# Shaping an antibody against a RelE/ParE family toxin

A glutamine on one of the target's helices sits at the heart of this site, with aromatic and aliphatic side chains of the starting antibody gathered around it. A patch of leucines and an arginine lie to one side, and glutamates and serines line the same helix. The target is a RelE/ParE family toxin from a type II toxin-antitoxin system, and the binder is an antibody Fv.

Target sequence: MLRELLRLPRPVVERIQQTVESLSLDPRPPGAKKLTAREGYRVRVGNYRILYLVEDKSKLVRIYRLGDRKDVYR

Starting design: VH: QVQLVQSGAEVKKPGASVKVSCKGSGYNFRFFTMHWVRQAPGQRLEWIGEIRPHKGETKYNQKFKGRVTLTVDISASTAYMELSSLRSEDTAVYYCARLFPLLFASLDIWGQGTLVTVSS VL: DVVMTQSPLSLPVTPGEPASISCRSSQSIPPGDLDNTLNWYLQKPGQSPQLLIYGISNRFSGVPDRFSGSGSGTDFTLKISRVEAEDVGVYYCMQKNKTSVTFGQGTKVEIK

A model of the two together, with the target as the first chain:
Amino acid sequence: MLRELLRLPRPVVERIQQTVESLSLDPRPPGAKKLTAREGYRVRVGNYRILYLVEDKSKLVRIYRLGDRKDVYR
Amino acid sequence: QVQLVQSGAEVKKPGASVKVSCKGSGYNFRFFTMHWVRQAPGQRLEWIGEIRPHKGETKYNQKFKGRVTLTVDISASTAYMELSSLRSEDTAVYYCARLFPLLFASLDIWGQGTLVTVSS
Amino acid sequence: DVVMTQSPLSLPVTPGEPASISCRSSQSIPPGDLDNTLNWYLQKPGQSPQLLIYGISNRFSGVPDRFSGSGSGTDFTLKISRVEAEDVGVYYCMQKNKTSVTFGQGTKVEIK
């Protein structure tokens, strides 16, 4: 995940930061999709995807994958 | 264009309180954690605490336990640091700084600083 | 709490010479961990601190390429390949984990 962040333009990283922070308030926003072949959820930021897990009891969101939509599921 | 603008210098007596403001502009204030850091004359930078604006969650340096309160007014894009029971060793420049979690928790934007002088 | 130790504390340099600043942490700081990080700041005379290097080795926007960061484990280094007059000030390393933020003592770089 961090190697992908270091490659992104800074304005994109700022948008990702805003999305990640908003997930801590609402882990399943309207744009979130529950994944079928993998554990967790996905949200979109432009051409990029954030894959994450939700632990409802602790109210914790854990980002485990970030990438361009073409590459993020491999 | 991202800016943090702090309130002006203050002169206080021992035992008083001070409240420093920090107004953010040019970014979505509620989505970035605000940190407070101070620097006494000739001393290193010293972390005071942090606040997450939209959650209101705070963490404090134990050195200041019970004396510092961090708050935000999201509608005004302004963070506040209040330090009570002031002592002469609290004389310092107080900074607010925006923390960017995904940039390795770096403090990427800093306010201009607010000098607080505590003297009898 | 993590203790951050810088050396040297005072570093007089001639313009055009290289400079090297060491930062040692009391606990290991893994690369690529957003919850346990090391960053570098410069405070020029009369100014607020400014971010130079984040995540051990990444230059912040607008920072000249004469600045570089490196290190692993507990030992980290900031290098200036060729010091310029505008580089004078106090350099700080900073460690952040989930509970606290700790700065080194600072290294004062000045022209001799």

All structures and binding effects here are model predictions, so experiments might tell a different story. HC and LC mark residues of the antibody's heavy and light chains, numbered sequentially along each chain, and residues without either mark belong to the target. Each variant is built on the running best and compared with it.

## 1. What does HC Arg98 to Lys do?

It is predicted to impair binding, and the starting design stays the running best. HC Arg98 forms a salt bridge with target Glu14, despite lying near the positive Arg10. Lysine keeps the charge but cannot be placed reliably. Arginine's longer reach and broader charged group may be what suit this position.

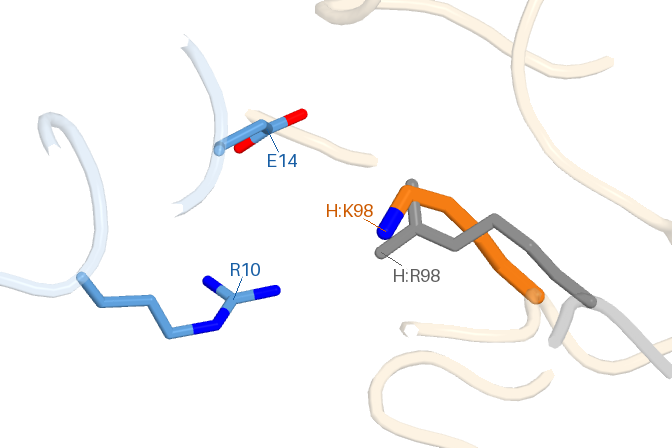
HC Arg98 to Lys, with the old side chain in gray, the new one in orange, and target Arg10 and Glu14 in blue. These views use one predicted model apiece and draw its polar contacts as dashes; some don't hold up in repeat predictions, and the text doesn't count them.

## 2. How do HC Phe31 to His, HC Phe100 to Trp and HC Pro101 to Leu fare together?

Predicted affinity decreases sharply, and the variant is dropped. Beforehand, HC Phe31 rests against target Gln18, Glu21 and Ser22, HC Phe100 covers Val13, Glu14 and Gln17, and HC Pro101 meets Gln17. None of the replacements has a dependable modelled position. The fit along the helix is probably disturbed, but no single mutation can be blamed.

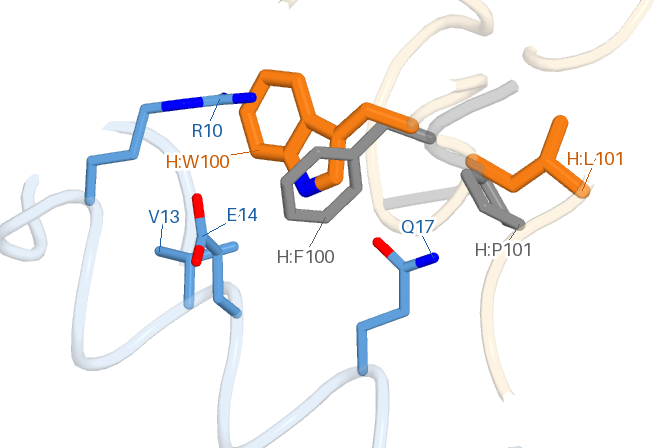
HC Phe100 to Trp and HC Pro101 to Leu beside target Arg10, Val13, Glu14 and Gln17.

## 3. What follows from HC Asn28 to Asp?

Predicted affinity hardly moves, so the asparagine stays. It lies against target Gln18 and hydrogen bonds to it, whereas aspartate only grazes that residue. This suggests that the contact contributes little here.

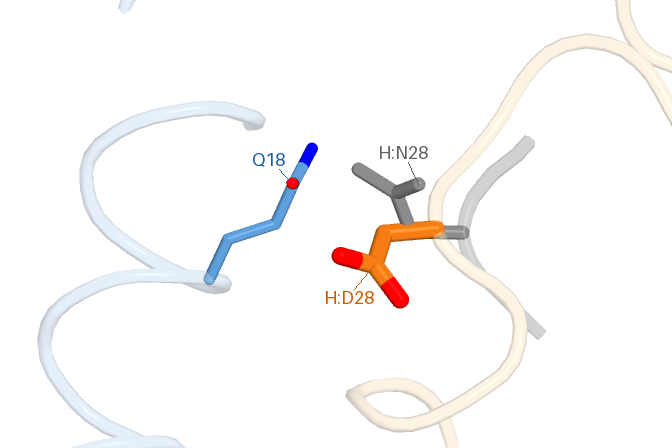
HC Asn28 to Asp next to target Gln18.

## 4. What comes of HC Phe100 to Ile with LC Asp33 to Arg?

The pair leaves predicted binding about the same and is not kept. Isoleucine gives up the ring's contacts with target Val13, Glu14 and Gln17, while HC Leu103 picks up Val13, perhaps compensating. LC position 33 only brushes target Leu2 with either charge.

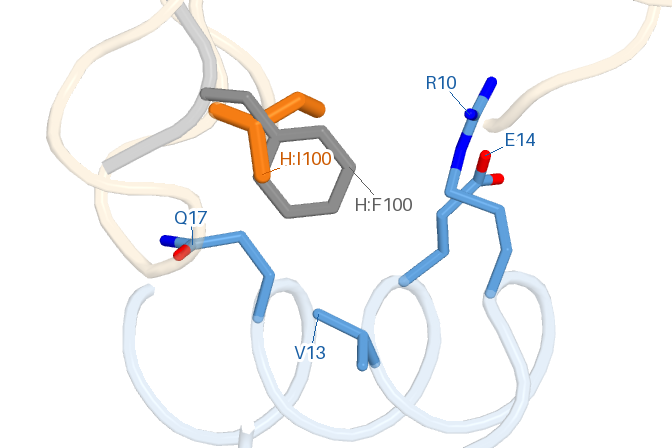
HC Phe100 to Ile with target Arg10, Val13, Glu14 and Gln17.

## 5. What is the effect of HC Pro101 to Thr with LC Ser61 to Trp?

This variant is predicted to improve binding and becomes the running best. LC Ser61 hardly reaches target Arg10, but tryptophan lies against both Arg10 and Val13. LC Tyr54 also gains contact with Leu6, while HC Thr101 touches Gln17 more lightly than proline does.

A broad indole can cover valine and the flank of an arginine, and replacing proline frees the loop's backbone. Either could help, and this variant does not separate them.

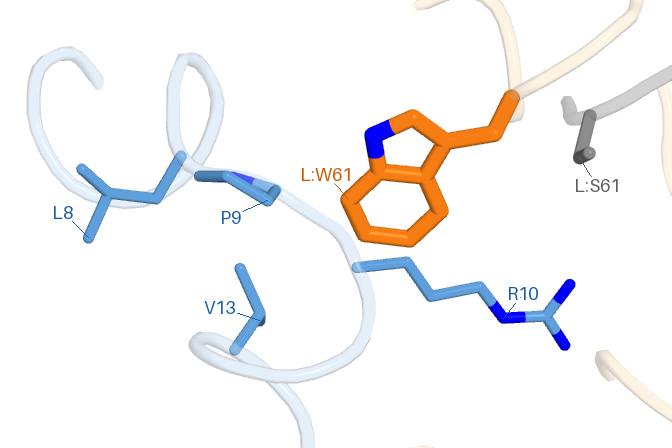
LC Ser61 to Trp near target Leu8, Pro9, Arg10 and Val13.

## 6. How does HC Phe32 to Trp play out?

Predicted affinity increases, and the mutation is carried forward. Phenylalanine contacts target Gln17 and Gln18. Tryptophan keeps those contacts, extends to Glu14 and hydrogen bonds to Gln18. Its larger ring, which carries a hydrogen bond donor, seems well matched to this polar helix face.

Nearby, HC Asn28 and HC Thr101 gain backbone hydrogen bonds to Gln18 and Gln17 respectively, while LC Asn58 loses touch with Leu6.

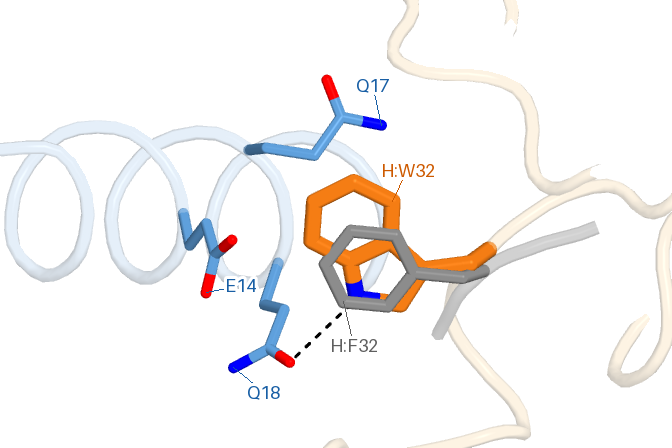
HC Phe32 to Trp alongside target Glu14, Gln17 and Gln18.

## 7. What happens with HC Asn28 to Asp, HC Trp32 to Phe and LC Trp61 to Ser?

Together they are predicted to impair binding severely, so the running best stands. HC Phe32 lacks the tryptophan's contact with target Glu14 and its hydrogen bond to Gln18, and LC Ser61 lets go of Arg10 and Val13. HC Asp28 preserves the backbone bond to Gln18. Given variant 6, losing HC Trp32 probably explains part of the decline.

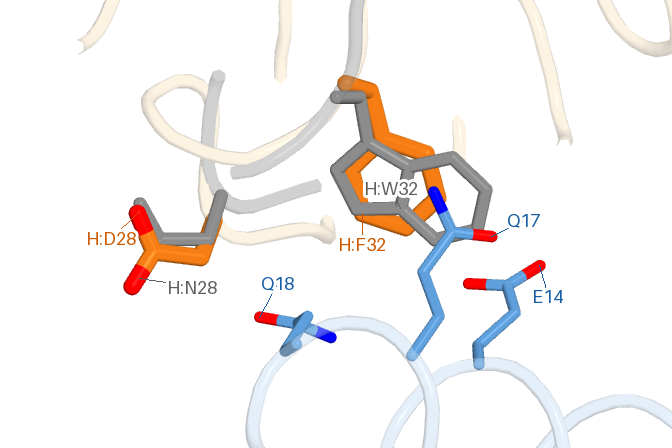
HC Trp32 to Phe and HC Asn28 to Asp with target Glu14, Gln17 and Gln18.

## 8. What does LC Thr99 to Leu do?

Predicted binding is essentially unchanged, and threonine remains. Neither side chain makes lasting contact with the target. HC Phe31 and HC His54 slip away from target Leu25 at no evident cost.

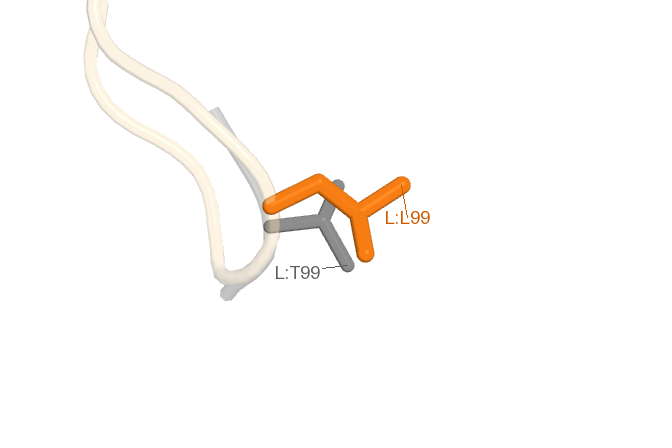
LC Thr99 to Leu, with no target residue near enough to draw.

## 9. How do HC Thr101 to Arg and LC Trp61 to Ser fare?

Predicted affinity decreases, and both are set aside. HC Arg101 retains the backbone hydrogen bond to target Gln17, while LC Ser61 contacts Arg10 but not Val13. The HC loop also shifts its contacts: HC Phe100 trades Glu14 for Arg10, HC Leu102 gains Val13, and HC Leu103 gains Leu5. A long, charged side chain may unsettle this loop, though the mutations are not separated here.

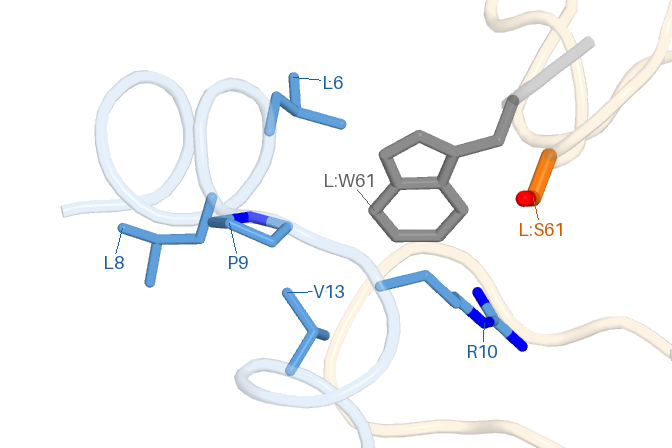
LC Trp61 to Ser beside target Leu6, Leu8, Pro9, Arg10 and Val13.

## 10. What results from LC Trp61 to Tyr?

Predicted affinity holds about level, so tryptophan stays. Tyrosine still lies against target Arg10 but misses Val13, which suggests that reaching Val13 from here is dispensable.

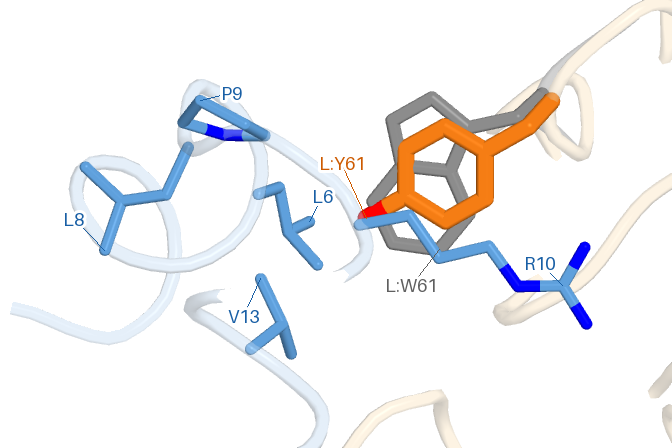
LC Trp61 to Tyr near target Leu6, Leu8, Pro9, Arg10 and Val13.

## 11. What comes of HC Arg52 to Tyr with HC Ile109 to Asp?

The combination is predicted to impair binding and is discarded. HC Arg52 has a salt bridge to target Glu21 and a hydrogen bond to Ser24, whereas tyrosine only hydrogen bonds to Glu21. HC Asp109 turns a faint contact with Arg10 into a salt bridge but sits near the negative Glu14. HC Thr101 gains a hydrogen bond to Gln17. The lost charge pair, the new repulsion or both may outweigh the gains.

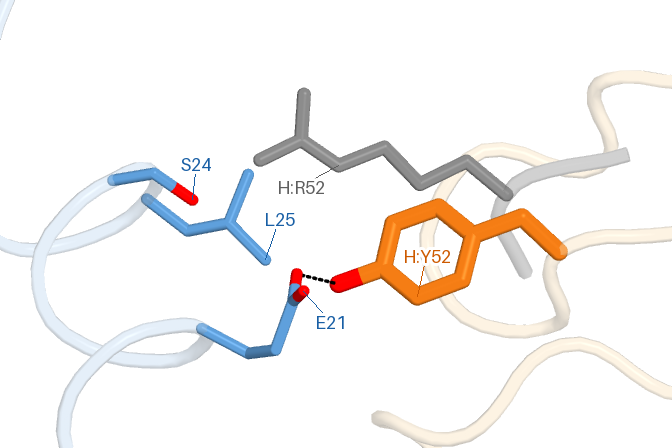
HC Arg52 to Tyr with target Glu21, Ser24 and Leu25.

## 12. What is the effect of LC Tyr54 to Phe?

There is little change in predicted binding, and the mutation is not adopted. Either ring at this framework position rests on target Leu6, so the hydroxyl appears unimportant.

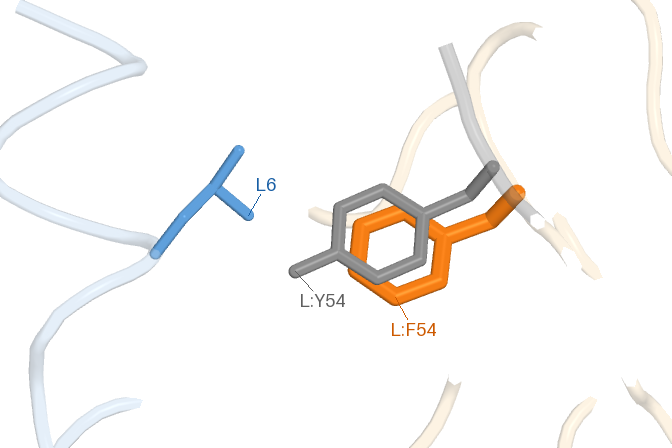
LC Tyr54 to Phe next to target Leu6.

## 13. What happens with HC Tyr27 to Asn, HC Trp32 to Thr and HC His54 to Trp?

Predicted affinity decreases greatly, leaving the running best in place. HC Thr32 still hydrogen bonds to target Gln18 but loses the ring's packing across Glu14, Gln17 and Gln18. HC Trp54 bonds to Ser24 and the backbone of Glu21, giving up histidine's bond to the Glu21 side chain and its contact with Leu25. HC position 27 stays marginal.

HC Asn28 and HC Phe31 also lose contacts with Gln18, and HC Arg52 with Ser24, although HC Thr101 gains hydrogen bonds to Gln17 and Glu21. One plausible reading is that new polar bonds cannot replace broad aromatic cover.

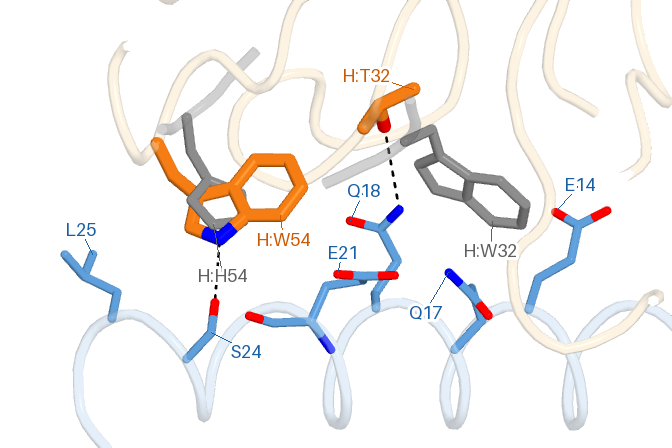
HC His54 to Trp and HC Trp32 to Thr among target Glu14, Gln17, Gln18, Glu21, Ser24 and Leu25.

## 14. What does LC Trp61 to Ser do alone?

Predicted affinity stays much the same, and tryptophan is retained. Serine leaves target Val13 and only skims Arg10, but HC Phe100 gains Arg10 and HC Phe104 gains Leu6, possibly making up for it. HC Asn28 loses its backbone bond to Gln18, and HC Phe31 its contact with Leu25.

LC Trp61 thus seems less important than its contacts imply. By inference, HC position 101 may matter more in variants 5 and 9, and HC position 32 in variant 7.

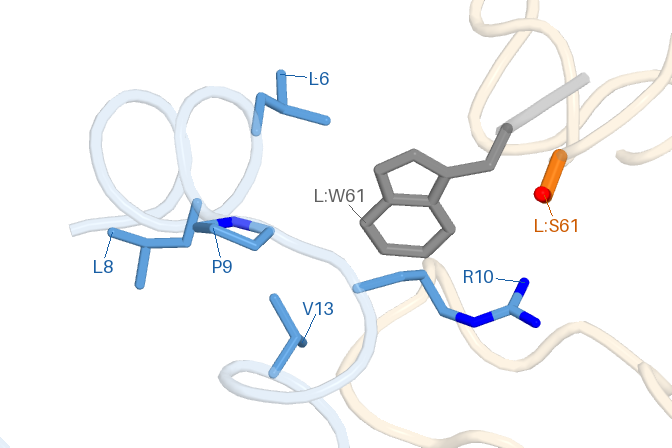
LC Trp61 to Ser with target Leu6, Leu8, Pro9, Arg10 and Val13.

## 15. How do HC Asn28 to Asp, HC Leu99 to Asp and LC Tyr54 to Val fare together?

They are predicted to improve binding, and all are kept. HC Asp28 holds the backbone bond to target Gln18 and also packs against it. LC Val54 contacts Leu2 in place of Leu6, while HC position 99 scarcely reaches Gln17 before or after.

Elsewhere, Gln17 gains hydrogen bonds with HC Thr101 and the HC Phe31 backbone, and HC Leu103 reaches Leu2. The benefit may come from this wider settling, but it cannot be assigned to one mutation.

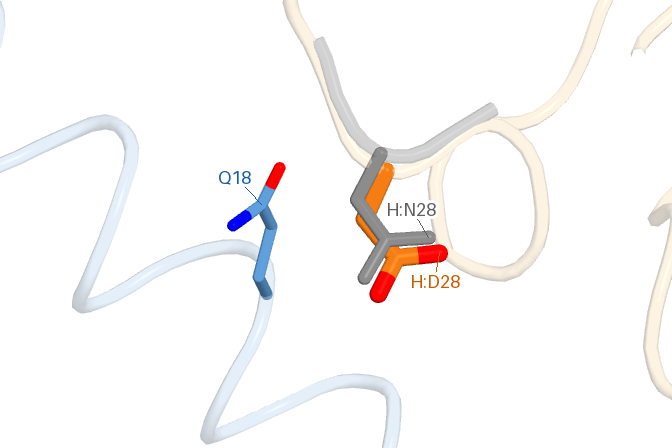
HC Asn28 to Asp beside target Gln18.

## Which design comes out on top?

Variant 15 does, with predicted affinity far above the start and a moderately confident modelled interface. It carries HC Asn28 to Asp, HC Phe32 to Trp, HC Leu99 to Asp, HC Pro101 to Thr, LC Tyr54 to Val and LC Ser61 to Trp.

Final design: VH: QVQLVQSGAEVKKPGASVKVSCKGSGYDFRFWTMHWVRQAPGQRLEWIGEIRPHKGETKYNQKFKGRVTLTVDISASTAYMELSSLRSEDTAVYYCARDFTLLFASLDIWGQGTLVTVSS VL: DVVMTQSPLSLPVTPGEPASISCRSSQSIPPGDLDNTLNWYLQKPGQSPQLLIVGISNRFWGVPDRFSGSGSGTDFTLKISRVEAEDVGVYYCMQKNKTSVTFGQGTKVEIK

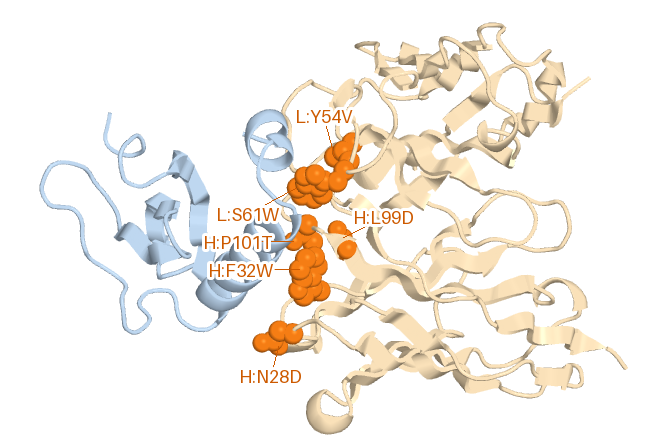
The whole final complex, with the target in pale blue, the binder in pale orange and side chains that differ from the start as orange spheres.

## What does this target want from a binder?

The predictions favor broad packing combined with hydrogen bonds around target Gln17 and Gln18. HC Trp32 is the clearest example, as the only mutation predicted to improve binding by itself. HC Phe31, HC Leu102 and the small, polar HC Thr101 complete this core.

On the flanks, the predictions favor arginines facing the glutamates: HC Arg98 at Glu14 and, less certainly, HC Arg52 at Glu21. In the final model, HC Asp108 pairs with Arg10, and hydrophobic HC Leu103 and HC Phe104 cover the leucine patch, though none of these is varied. LC position 61 accepts Trp, Tyr or Ser with little predicted difference.

The changes to avoid are lysine at HC position 98 and smaller side chains at HC position 32. On the weaker evidence of combined mutations, the predictions also disfavor bulky replacements at HC positions 54 and 101, and a new acid at HC position 109, close to target Glu14.